Sequence variants of a minibinder against a bacterial SnoaL-like domain-containing protein

Target sequence: MSAADNKALVTAFYEQAFNDYQPEAAAAAHLGESYTQHNPEAHDGPQAFVGYVHWLRGQFPDLRLDIKRVIAEGDLVVTHSNLHLKPGDRGMAVADFWRVADGKIVEHWDVIQEVPEKSANDNTMF

Starting binder sequence: RAEEARRYQAHIDILEQERADHERRLASPELQGEEGAQERAALYSMIGNIKRVLRVLRRFLRAARQ

The predicted pose of the binder on its target:
């Protein structure tokens, strides 16, 4: 698949799971059976992803993922996103790295930083 | 507003209790062997998720009190 195809696949998956609140459907459509997870606070596999989305949505029923940019090279896609837990909050800045193989997302890494109240500059983190 | 702050505080209190329950389970003697490894990993994952959300909620609470 092309880098453009990989970007579209990852974007559709992430939007469906988080913004459409359909993590089971998104995982069934787009995650490989071997979804290797590198976040030390999460388990491997599509079911762990689904469980996390349900748990998070239970805590924050109005959460919304705002994907700011997507880049791809080879089999890797990077999403840079603002995850809002409540309407109007500053949320979290999330960089996700996704590996795509055979049209499925098979591996994931992330770095997450809470967006602070104060900044040394007049720019957002996005 | 005071109502919003009370809601954040209540949410924080619930999650702090859940974290404490998970930490107590994690420390239990029956989980310390190889047979408990999967449950320990799940508990670490849940505790980590709670800690991240608590940092965010505490910021929301501070903002709501101003």
């Amino acid at each position: 698949m092309s880098a453009a195809d990989n970007k579209a696949l990852v974007t559709a998956f992430y939007e469906q799971a988080f913004n459409d609140y359909q993590p089971e459907a998104a995982a069934a459509a787009h995650l490989g059976e071997s979804y290797t997870q590198h976040n030390p606070e999460a388990h491997d596999g599509p079911q762990a992803f689904v469980g996390y989305v349900h748990w998070l949505r239970g805590q924050f029923p109005d959460l919304r993922l705002d994907i700011k940019r997507v880049i791809a090279e080879g089999d890797l896609v990077v999403t840079h996103s603002n995850l809002h837990l409540k309407p109007g909050d500053r949320g979290m800045a999330v960089a996700d790295f996704w590996r795509v193989a055979d049209g499925k997302i098979v591996e994931h890494w992330d770095v997450i930083q809470e967006v602070p109240e104060k900044s040394a500059n007049d720019n957002t983190m996005f | 507003r005071a109502e919003e702050a009370r809601r954040y505080q209540a949410h924080i209190d619930i999650l702090e209790q859940e974290r404490a329950d998970h930490e107590r389970r994690l420390a239990s003697p029956e989980l310390q062997g190889e047979e408990g490894a999967q449950e320990r990993a799940a508990l670490y994952s849940m505790i980590g998720n709670i800690k991240r959300v608590l940092r965010v909620l505490r910021r929301f609470l501070r903002a709501a009190r101003q």

All structures and effects described here are computed predictions, and none rests on a measurement.

(1) The starting binder is the initial template. With A41→G, I50→V and R55→I, it is predicted to bind more weakly. No reliable complex is obtained, so only the old contacts offer clues. All three positions lie in helix 2, where the A41 backbone hydrogen-bonds to target H43, I50 rests against target W55, and R55 forms a salt bridge with target E114. Isoleucine cannot supply that charge, valine offers less surface and glycine tends to destabilize helices, so each mutation could contribute.

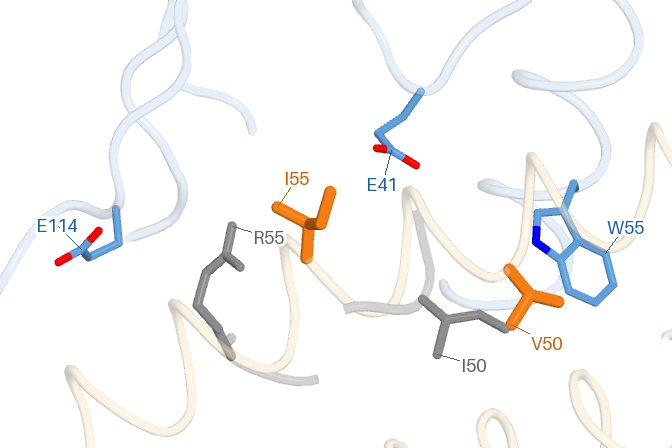
I50→V and R55→I, with old side chains in gray, new ones in orange and target E41, W55 and E114 in blue. Dashes in these pictures mark polar contacts in a single prediction; the text follows the consensus of the predictions, so the two can differ.

(2) Combining L15→T in helix 1 with N49→I in helix 2 is expected to reduce affinity. The mutant's placement is uncertain. In the template, L15 only grazes target W55 and Q59, whereas N49 lies against target Y52 and W55. Despite these aromatic neighbors, a branched hydrophobic side chain may fit less well than the flat amide.

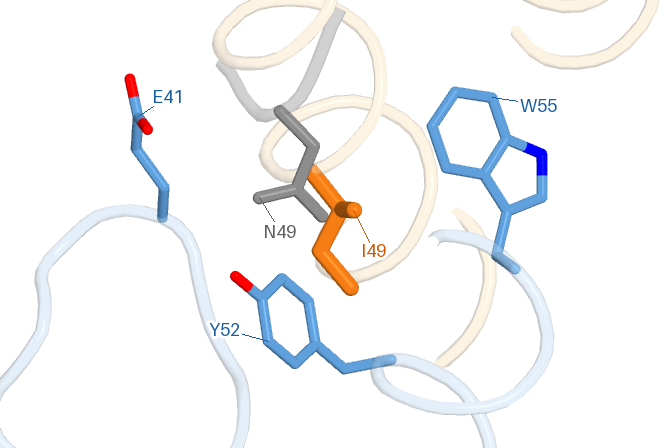
N49→I with target E41, Y52 and W55.

(3) The mutant carrying A41→K and N49→H is a far better predicted binder. Binder H49 keeps the contacts with target Y52 and W55, and also packs against target E41 and hydrogen-bonds to its backbone. Binder K41 only brushes target H43, without the former backbone hydrogen bond. Elsewhere, binder V56 and F60 gain contact with target F60 as binder H11 loses it, and binder R59 pairs with target D89. The binder may therefore sit more snugly, although neither mutation can be credited alone. This mutant becomes the template.

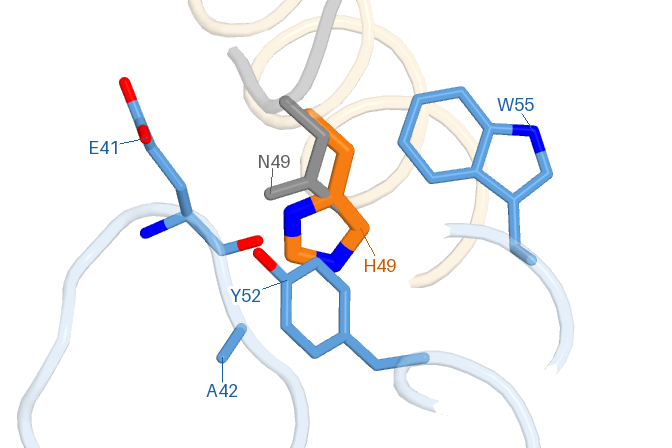
N49→H with target E41, A42, Y52 and W55.

(4) For R59→F with F60→W, near the end of helix 2, the predicted effect is strongly negative. Binder F59 escapes the like charge of target R90, but forfeits the salt bridge to target D89 and makes little contact in return. Binder W60 lies against target L85, K86 and D89, yet both it and binder V56 lose target F60. The new rings seem to compensate poorly for the lost charge pair and hydrophobic packing.

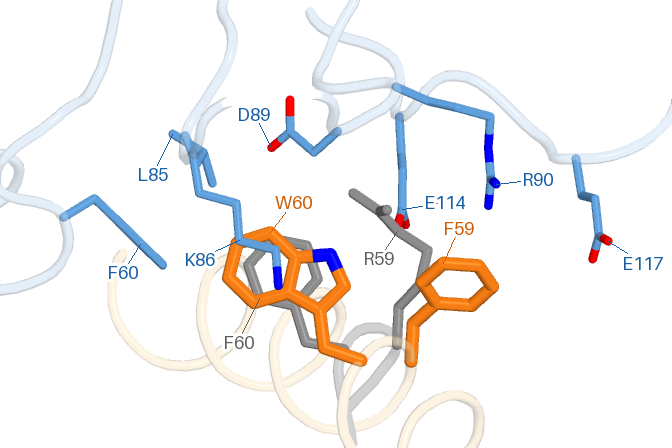
R59→F and F60→W with target F60, L85, K86, D89 and R90.

(5) With H11→M and G48→Y, the binder is predicted to bind much more weakly. No dependable binding mode emerges. Template H11, in helix 1, hydrogen-bonds to target Q59, a role methionine fills poorly. Template G48, in helix 2, passes close to target E41, where a tyrosine might lack room.

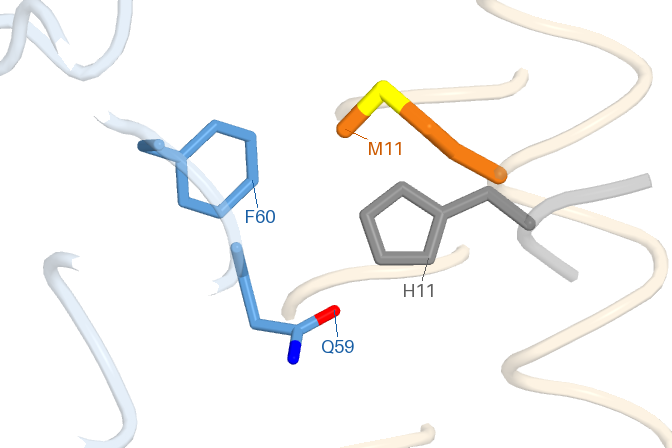
H11→M with target Q59 and F60.

(6) The triple mutant Y8→E, R59→H and F60→K greatly underperforms in silico. Binder E8, in helix 1, gains a salt bridge to target K86, but H59 loses the one to target D89. Binder K60 replaces aromatic packing with a positive charge beside target K86, and binder V56 leaves target F60 and L85. Repulsion and lost packing probably outweigh the new charge pair.

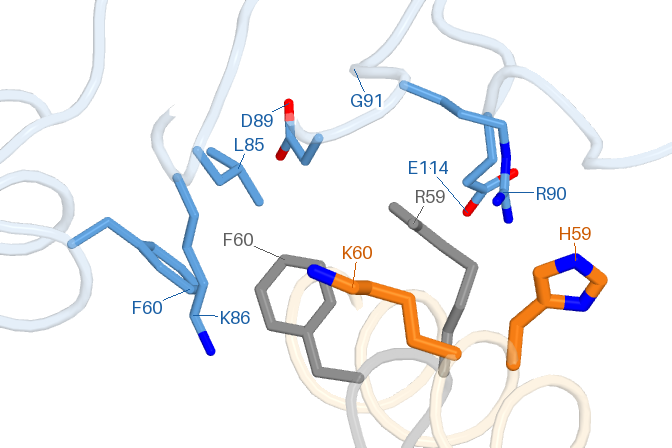
R59→H and F60→K with target F60, L85, K86, D89 and R90.

(7) S45→N together with H49→S gives a much poorer predicted binder. In the template, both helix 2 positions hydrogen-bond to the backbone of target E41, and both bonds disappear. Binder N45 bonds to target H43 instead, while the small S49 keeps target W55 but loses Y52. Binder R59 also loses its salt bridge. New polar contacts arise at target K86 and H43, but apparently cannot make up for these losses.

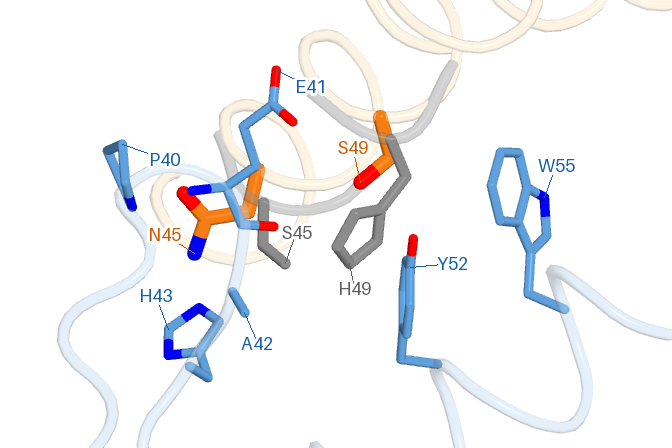
S45→N and H49→S with target E41, H43, Y52 and W55.

(8) K41→R and M46→I leave predicted affinity essentially unchanged. Either basic residue at binder position 41 merely skims target H43, and either hydrophobic residue at 46, also in helix 2, contacts target W55. These conservative exchanges preserve the contacts, and the template is retained.

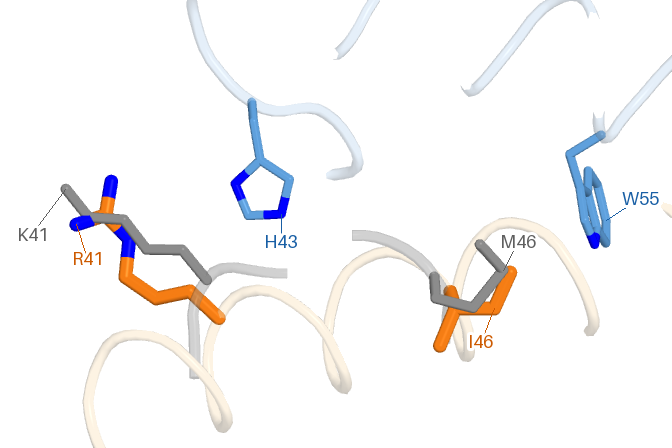
K41→R and M46→I with target H43 and W55.

(9) The pair V56→M and L57→F is expected to reduce affinity sharply. The complex cannot be modelled with confidence. In helix 2 of the template, V56 nestles against target F60 and L85, and L57 also meets target F60. Both replacements are hydrophobic but larger, suggesting that this patch has little spare room.

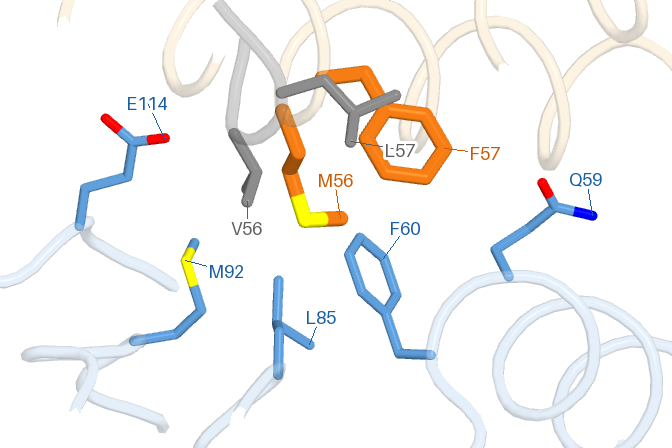
V56→M and L57→F with target F60, L85 and M92.

(10) A mutant with I14→R and the reversion H49→N is predicted to bind more tightly. The contacts do not explain why. Binder position 14, in helix 1, has no stable target contact before or after, and N49 keeps target Y52 and W55 while giving up the bond to target E41. Histidine at 49 is thus dispensable in this background. The mutant becomes the template, differing from the start only by I14→R and A41→K.

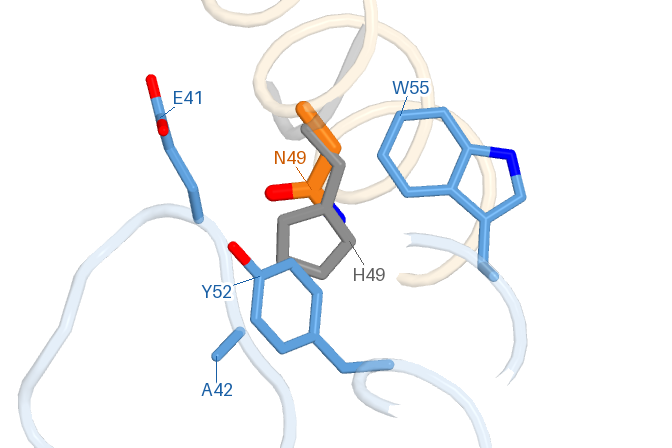
H49→N with target E41, A42, Y52 and W55.

(11) The predicted effect of K41→Y, Y44→F and F60→K is strongly negative. The mutant has no well-defined position on the target. Template K41 and Y44 make only marginal contact with target H43 and P40, respectively, whereas template F60 engages target F60, K86 and D89. Exchanging that ring for lysine is a plausible cause, as in mutant 6, but is not tested alone.

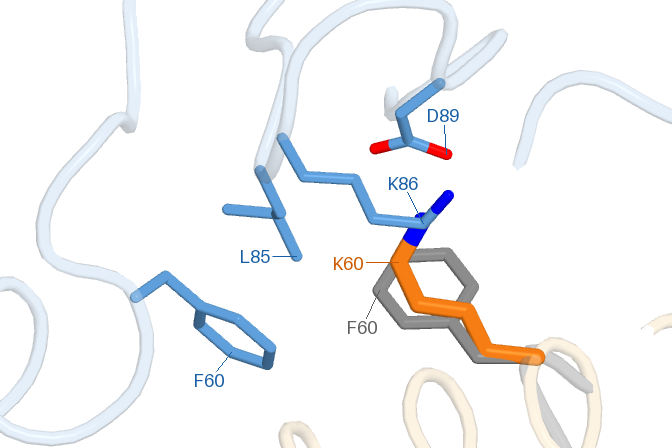
F60→K, overlaid on the template's pose, with target F60, L85, K86 and D89.

(12) Introducing E4→I, L15→F and Y44→R yields a far poorer predicted binder. No trustworthy complex results, and the old contacts explain little: these binder residues, two in helix 1 and one in helix 2, only graze target K86, Q59 and P40, respectively.

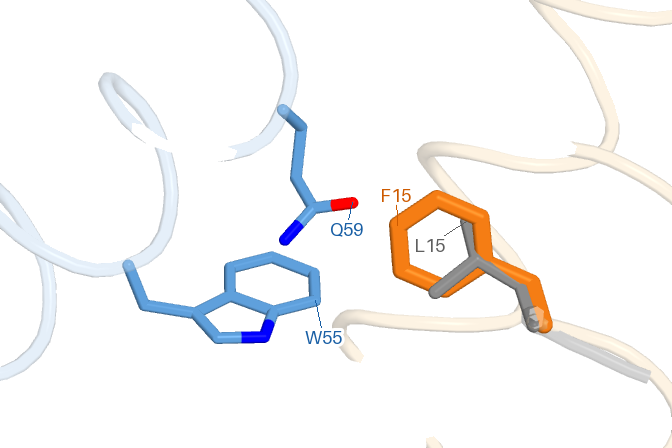
L15→F, overlaid on the template's pose, with target W55 and Q59.

(13) With A42→T, N49→E and V53→A, all in helix 2, the binder underperforms in silico by a wide margin. Its placement is unresolved. Template A42 hardly reaches target H43, but V53 covers target W55, Q59 and F60, where alanine could leave a gap. Binder E49 would bring a negative charge against target Y52 and W55 and might repel target E41.

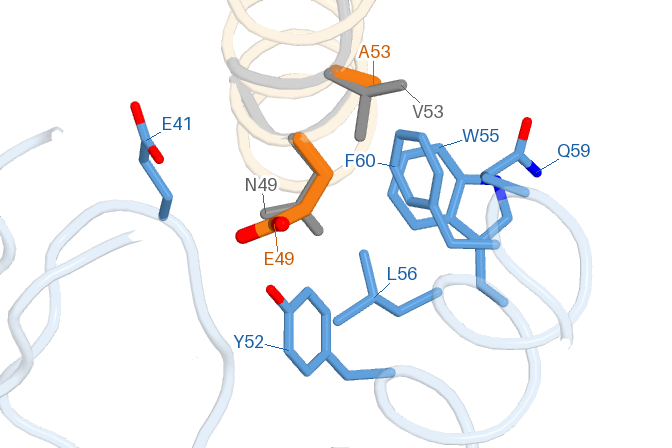
N49→E and V53→A, overlaid on the template's pose, with target E41, Y52, W55, Q59 and F60.

(14) The combination of A42→E, I50→M and A63→E is expected to enhance affinity. Binder E63, at the end of helix 2, forms a salt bridge with target R90 where alanine had no lasting contact, perhaps offsetting the repulsion between that arginine and binder R59. The flexible M50 maintains packing against target W55, E42 remains marginal at target H43, and binder F60 gains target L85. The salt bridge is an attractive explanation, though the three effects are not separated. All three mutations enter the template.

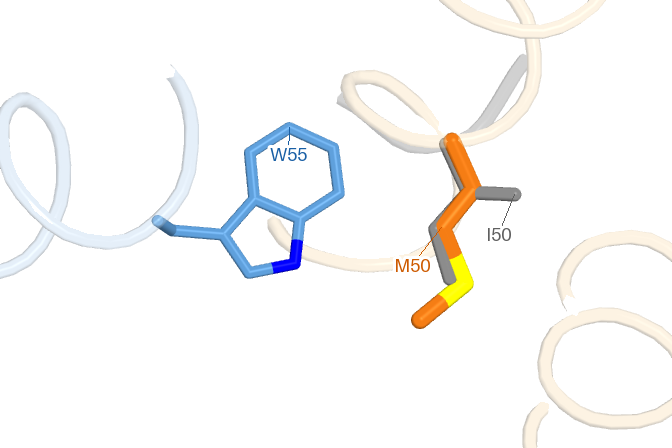
I50→M with target W55.

(15) The S45→Y, F60→W mutant is predicted to bind more weakly. Binder Y45 lies against target E41 and H43 but lacks serine's hydrogen bond to the E41 backbone. Binder W60 keeps the partners of phenylalanine, yet binder V56 and L57 both lose target F60. Although contacts form elsewhere, including a salt bridge from binder R59 to target E114, the bulkier rings may shift helix 2 away from the hydrophobic patch.

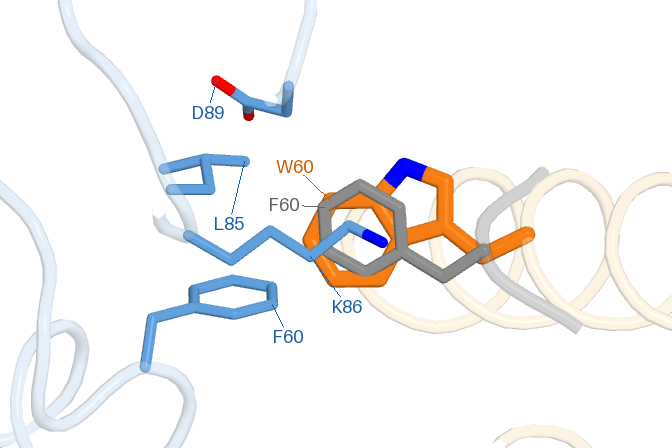
F60→W with target F60, L85, K86 and D89.

(16) For Y8→E, S45→I and F60→Y, the predicted effect is negative. Binder E8 again pairs with target K86. Binder Y60 hydrogen-bonds to target D89 but leaves target F60 and L85, and binder V56 also loses target F60. The I45 side chain cannot bond to the backbone of target E41, although binder N49 now does. The added polar contacts appear insufficient to repay the lost packing.

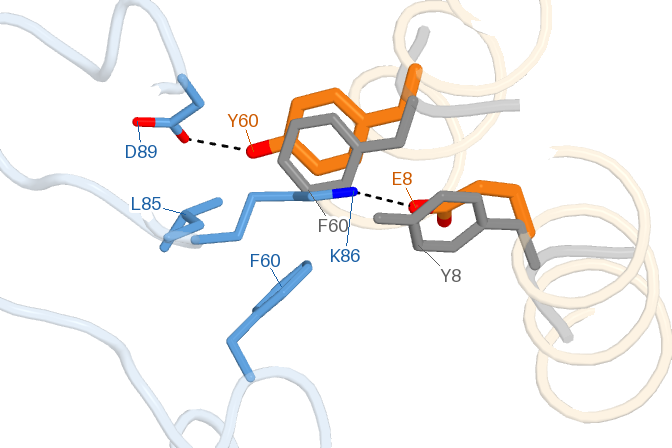
Y8→E and F60→Y with target F60, L85, K86 and D89.

The best design overall is mutant 14, which carries I14→R, A41→K, A42→E, I50→M and A63→E relative to the start. It is a far better predicted binder than the starting design, and its interface is modelled with confidence.

Final binder sequence: RAEEARRYQAHIDRLEQERADHERRLASPELQGEEGAQERKELYSMIGNMKRVLRVLRRFLREARQ

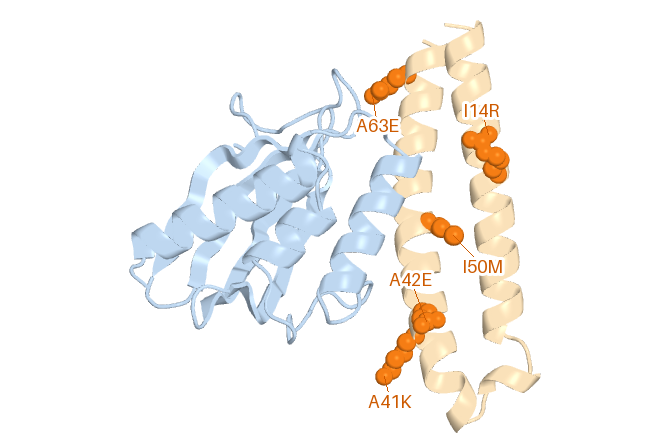
The final complex, with the target in pale blue, the binder in pale orange and side chains that differ from the start as orange spheres.

The predictions favor an interface carried by helix 2, with binder M50, V53, V56, L57 and F60 forming a hydrophobic strip across target W55, F60 and L85. Moderate aliphatic side chains suit 53, 56 and 57, and phenylalanine suits 60. Around this strip they favor a small hydrogen-bond donor at binder 45 for the backbone of target E41, asparagine or histidine at 49 against target Y52 and W55, and histidine at 11 for target Q59. Binder R52, R55, R59 and E63 supply complementary charges for target E41, E114, D89 and R90, respectively.

Because the mutations come in groups, what to avoid is inferred. The predictions disfavor enlarging binder 45 or the 56–57 pair, shrinking 53, placing isoleucine, serine or glutamate at 49, removing the arginine at 55 or 59, and putting lysine, tryptophan or tyrosine at 60. They favor extra salt bridges at the rim only where the central packing is preserved.